Q: What is the target, and where does the binder sit?

A: It is a thioredoxin-like protein from Enterobacteriaceae. The site is a largely hydrophobic strand and the helices around it. All structures and binding effects here are predictions, and no binder has been made or tested.

Q: The target is: MSVENIVNINESNLQQVLEQSMTTPVLFYFWSERSQHCLQLTPILESLAAQYNGQFILAKLDCDAEQMIAASLVCARFRPCICSRTGNR

The starting minibinder is: EIEIEKLKDLSEKEKKIIELEAEIIAKFIEQLKKGNISAIKEIAEEGEELFKSLGVDVNMKIYSKKNGILVEINFKLGDDSYPLYIYSD

The predicted pose of the binder on its target:
């Protein structure tokens, strides 16, 4: 039923989830109820998170409700990784 | 369990795509926990080929620096695209 390793990202918990990424892989799942694919994928990812029982965190971000956070996360947190060119991909 | 009956109108191809997404994500998580960058790149290459065989265009980029790995998976389904990010610091 409920899995503690599944979180709905909002302004109040984003920082804590980013800090958790230091010790546990985090899947940032940007979903929308307008996407048929997301409607089908969401229960599968939730089941995977439950099976892994804390080995990763499913961080769901509702792109329709949290548009500012979705853009900010990519630009502020992931941009340093993207610009590093260490992986050259 | 997941409400498969509500998804019974999904084609066999769509079911395989979703199953492959879960399998690839799980493989990334396993290797991210180990920090094995070369294995992660191999998963991305194999994954792109497997999705291509199902008719799905996907672009997987691996960004790494000394203390962090970001996997960016961009699915292109028809005219829609959406990203998944798996991050471990």
């Amino acid at each position: 039923m409920s899995v503690e390793n599944i979180v709905n990202i909002n302004e109040s918990n984003l920082q804590q989830v980013l800090e958790q990424s230091m010790t546990t892989p985090v899947l940032f799942y940007f979903w929308s109820e307008r996407s048929q694919h997301c409607l089908q994928l969401t229960p599968i990812l939730e089941s995977l998170a439950a099976q892994y029982n804390g080995q990763f965190i499913l961080a769901k971000l509702d792109c329709d409700a949290e548009q500012m956070i979705a853009a900010s996360l990519v630009c502020a947190r992931f941009r340093p990784c993207i610009c590093s060119r260490t992986g050259n991909r | 369990e997941i409400e498969i009956e509500k998804l019974k109108d999904l084609s066999e191809k769509e079911k395989k795509i979703i199953e492959l997404e879960a399998e690839i994500i799980a493989k990334f998580i396993e290797q991210l926990k180990k920090g094995n960058i070369s294995a992660i790149k191999e998963i991305a290459e194999e994954g792109e080929e497997l999705f291509k065989s199902l008719g799905v265009d996907v672009n997987m980029k691996i960004y790494s620096k000394k203390n962090g790995i970001l996997v960016e998976i961009n699915f292109k389904l028809g005219d829609d695209s959406y990203p998944l990010y798996i991050y471990s610091d």

How do they meet?

A: The binder's third strand pairs with target Val26 and Phe28, while its second helix lies along target Leu41, Ile44 and Tyr52.

Q: Does changing binder Ala22 to Gln, Leu70 to Asn and Leu77 to Met strengthen binding?

A: No, predicted binding gets weaker. Gln22 adds packing and Met77 still meets target His37, but Asn70 loses target Cys81. A polar amide may be a poor partner for target Phe78.

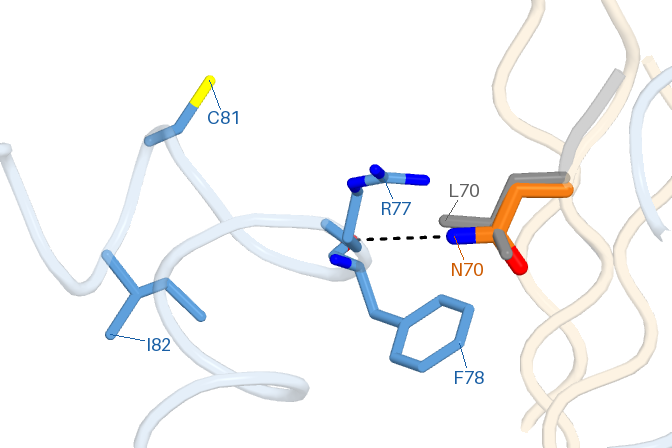
Leu70 to Asn, old side chain gray and new orange, with target Phe78, Cys81 and Ile82 in blue. Throughout, dashed lines are the polar contacts of just the one model drawn; only those that persist from model to model count as bonds in the text.

Q: How does binding shift, if at all, with Ile29 to Arg and Ser64 to Thr?

A: It shifts sharply downward in the prediction, with no reliable placement for this mutant. Ile29 rests on target Phe56 and Ser64 has no stable contact, so a charge in that hydrophobic patch is the likelier cause.

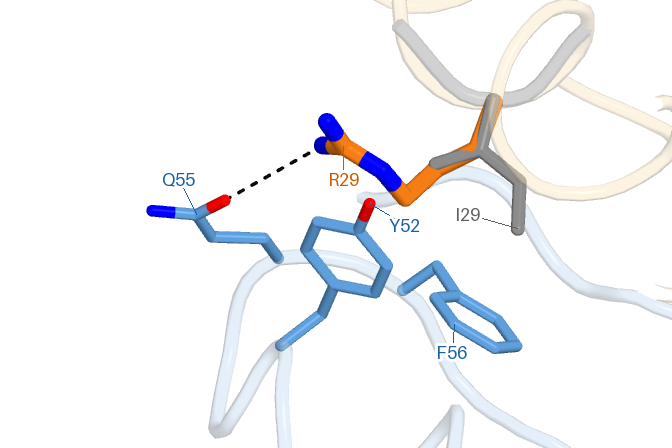
Ile29 to Arg, with target Tyr52, Gln55 and Phe56.

Q: Weaker or stronger: the binder with Ile25 to Val, Leu77 to Phe and Tyr85 to Glu?

A: Weaker, as modelled. Glu85 keeps the strand pairing but loses packing against target Phe28, Val74 and Phe78, an unpromising setting for a carboxylate. The binder also moves and Phe77 only grazes target His37, so blame may be shared.

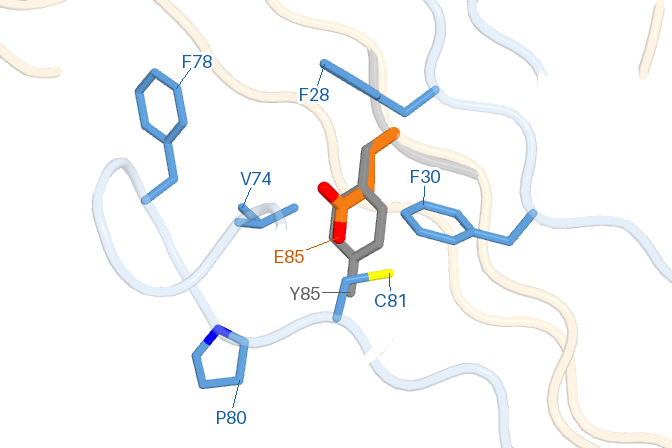
Tyr85 to Glu, with target Phe28, Phe30, Val74 and Phe78.

Q: What verdict would you give Met60 to Ile, Ile62 to Lys and Asn74 to Leu?

A: Unfavourable; computed binding goes down. None of these positions steadily touches the target before or after, so direct contacts don't explain it.

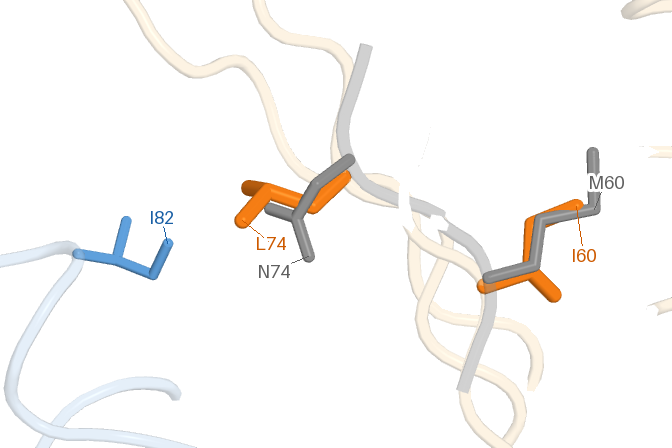
Asn74 to Leu and Met60 to Ile, with target Ile82.

Q: Would the mutant with Ala22 to Leu and Tyr87 to Arg bind less well than the best design so far?

A: No, it is expected to bind about as well. Leu22 fills out against target Ile44 and Leu48. That may offset Arg87 leaving target Phe28 and Phe78 and bringing a like charge near target Arg77.

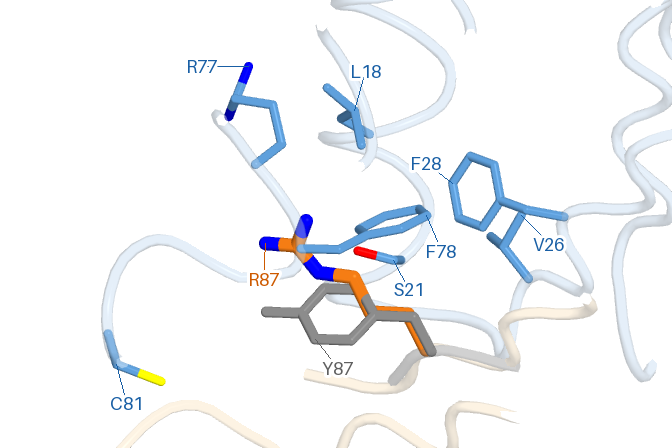
Tyr87 to Arg, with target Ser21, Phe28, Arg77 and Phe78.

Q: Do Ala26 to Tyr and Lys41 to Asn strengthen binding?

A: No, modelled binding weakens. Tyr26 still meets target Tyr52, but binder Glu30 loses its hydrogen bond to that residue, perhaps through crowding. Binder position 41 makes no lasting contact.

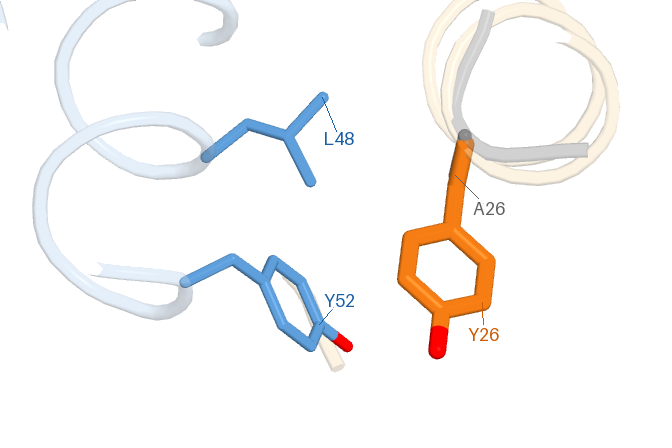
Ala26 to Tyr, with target Leu48 and Tyr52.

Q: How does binding shift with Ala26 to Leu and Ser88 to His?

A: It doesn't, by prediction. Leu26 reaches target Leu48, and His88 hydrogen-bonds to the backbone of target Ser21. Losing the bond from binder Glu30 to target Tyr52 may cancel those gains.

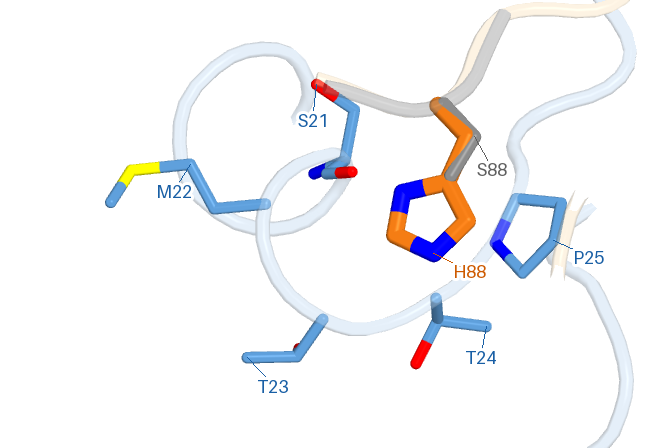
Ser88 to His, with target Ser21, Thr23 and Pro25.

Q: Weaker or stronger: Leu84 to Met with Asp89 to Gln?

A: Stronger in the prediction, so this mutant replaces the start as the best design so far. Met84 keeps leucine's partners, target Leu27 and Tyr29. Gln89 adds hydrogen bonds to target Ser21 and the backbone of target Leu18. Its amide can donate where aspartate only accepts, a plausible benefit, though neither change appears alone.

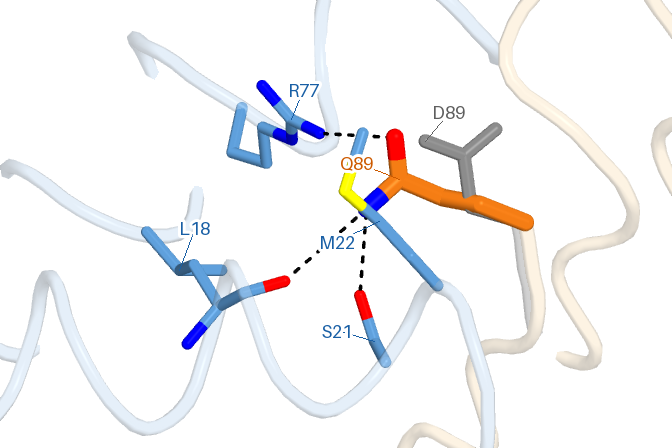
Asp89 to Gln, with target Leu18, Ser21 and Met22.

Q: What is your verdict on Lys33 to Ser and Tyr82 to Trp?

A: Neutral; computed binding is flat. Ser33 hardly reaches target Pro25, while Trp82 trades the patch around target Phe30 and Val74 for His37 and Cys38. This binder loop seems to have alternative resting places.

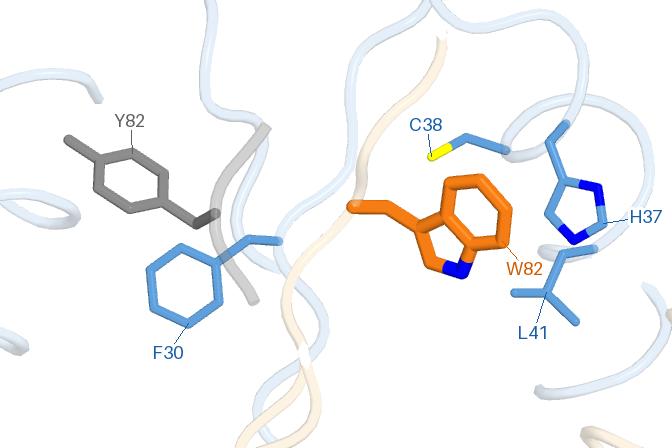
Tyr82 to Trp, the old binder overlaid on the new pose, with target Phe30, His37 and Cys38.

Q: Would a mutant with Ala26 to Leu, Glu30 to Asp and Gln89 to Val bind less well?

A: Yes, less well, as predicted. The shorter Asp30 no longer bonds to target Tyr52, and Val89 cannot make glutamine's side-chain hydrogen bonds. Both losses may contribute.

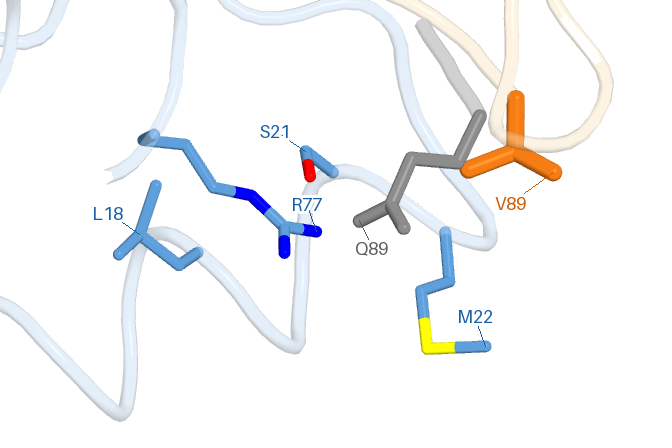
Gln89 to Val, with target Leu18, Ser21 and Met22.

Q: Do Tyr82 to Val and Tyr85 to Val strengthen binding?

A: No, predicted binding stays about the same. Val82 settles by target Tyr29, His37 and Cys38. Val85 keeps the strand pairing and touches target Phe28, Phe30 and Phe78, suggesting that a nonpolar side chain can serve without a ring.

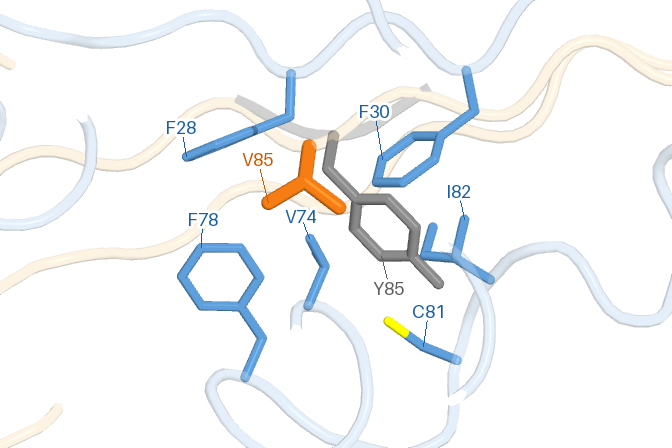
Tyr85 to Val, with target Phe28, Phe30 and Phe78.

Q: How does binding shift with binder Ile18 to Leu, Lys33 to Arg and Ser88 to His?

A: Upward in the model, and all three are carried forward. Binder Leu18 adds target Leu41 to its contacts, Arg33 donates a hydrogen bond to the backbone of target Gln55, and His88 bonds to that of target Ser21 while lying along Thr23 to Pro25. Closer fit and added bonds may both help, but no change is isolated.

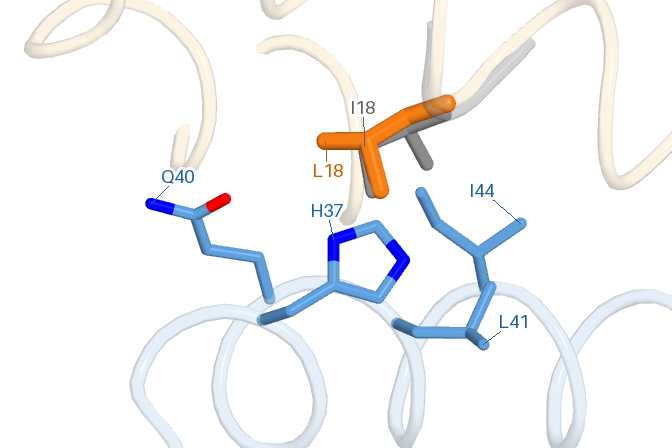
Ile18 to Leu, with target Gln40, Leu41 and Ile44.

Q: Weaker or stronger: Ile17 to Ser with Tyr87 to Gln?

A: Weaker, as computed. Gln87 gains a hydrogen bond to target Arg77 but gives up target Phe28 and Phe78, probably a poor exchange. Position 17 has no regular target contact, though serine could unsettle its helix.

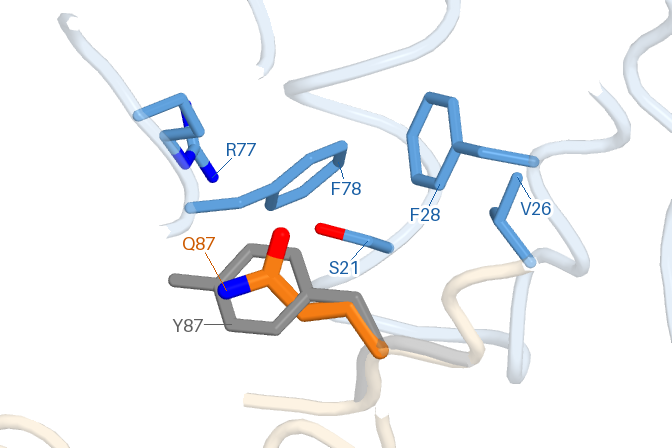
Tyr87 to Gln, with target Phe28, Arg77 and Phe78.

Q: What verdict goes to Glu1 to Gln, Ala26 to Leu and Tyr82 to Leu?

A: Neutral; expected binding is flat. Gln1 bonds to target Gln51, Leu26 adds target Leu48, and Leu82 moves to target Trp31. Binder Glu30 again loses its bond, so gains and losses may balance.

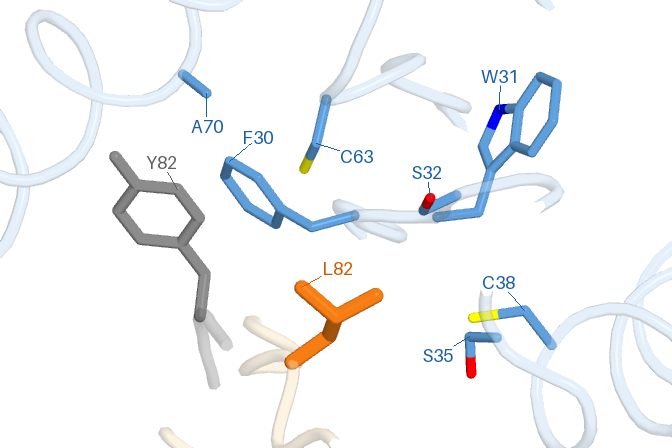
Tyr82 to Leu, with target Phe30, Trp31 and Ala70.

Q: Would the mutant with Arg33 to Pro, His88 to Ser and Gln89 to Asp bind less well than the best design so far?

A: Yes, less well by prediction. Side-chain bonds to the target backbone at Gln55, Ser21 and Leu18 disappear, and proline may distort the binder's helix. A salt bridge from Asp89 to target Arg77 apparently cannot compensate.

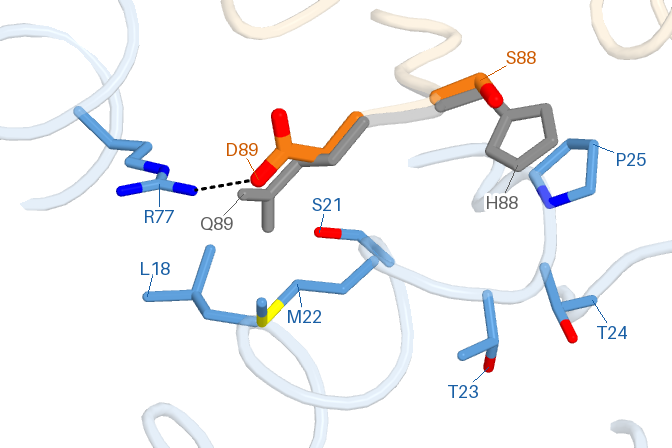
Gln89 to Asp and His88 to Ser, with target Leu18, Ser21, Pro25 and Arg77.

Q: Do Leu7 to Met and Leu10 to Val strengthen binding?

A: No, modelled binding is about the same. Val10 stays against target Gln40 and Met7 gains target Gln40 and Ile44, contacts that seem to add little.

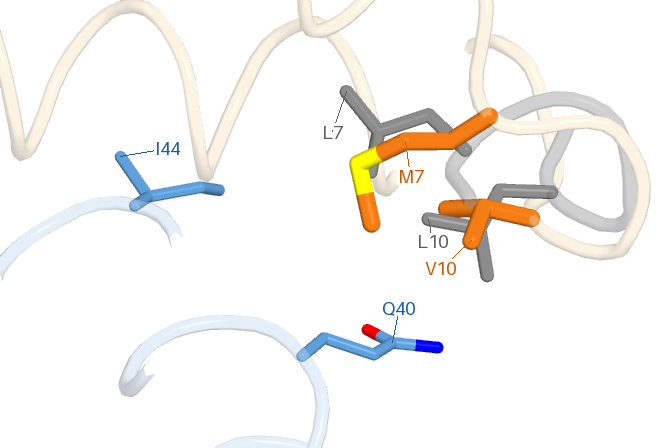
Leu7 to Met and Leu10 to Val, with target Gln40 and Ile44.

Q: Which design comes out best overall?

A: The one carrying Ile18 to Leu, Lys33 to Arg, Leu84 to Met, Ser88 to His and Asp89 to Gln. It has a confidently modelled interface and is predicted to bind better than the start.

Its sequence is: EIEIEKLKDLSEKEKKILELEAEIIAKFIEQLRKGNISAIKEIAEEGEELFKSLGVDVNMKIYSKKNGILVEINFKLGDDSYPMYIYHQ

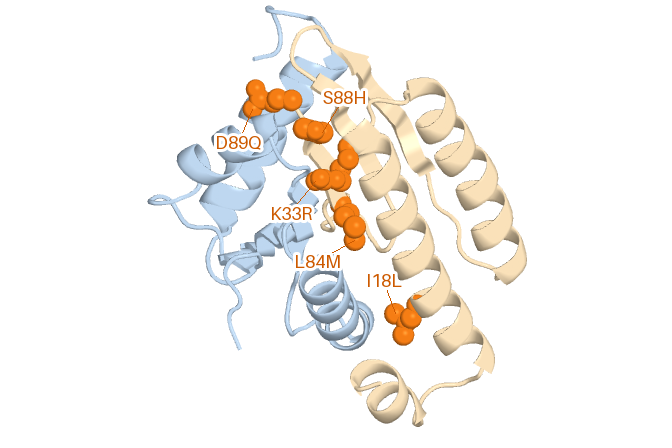
The final complex, target pale blue and binder pale orange, with side chains that differ from the start as orange spheres.

Q: What does this target want from a binder?

A: The predictions favour a paired strand with nonpolar packing against the target's phenylalanines: Tyr or Val at binder position 85 and Tyr at 87. On the binder's helix they favour hydrophobic Leu18 and Ile29, with Glu30 reaching target Tyr52. Around these, binder Arg33, His88 and Gln89 supply hydrogen bonds to the target backbone, while position 82 tolerates several hydrophobic side chains. Judging from combined changes, they disfavour charge at 29 or 85, polar amides at 70 or 87, a bulky ring at 26 and proline at 33.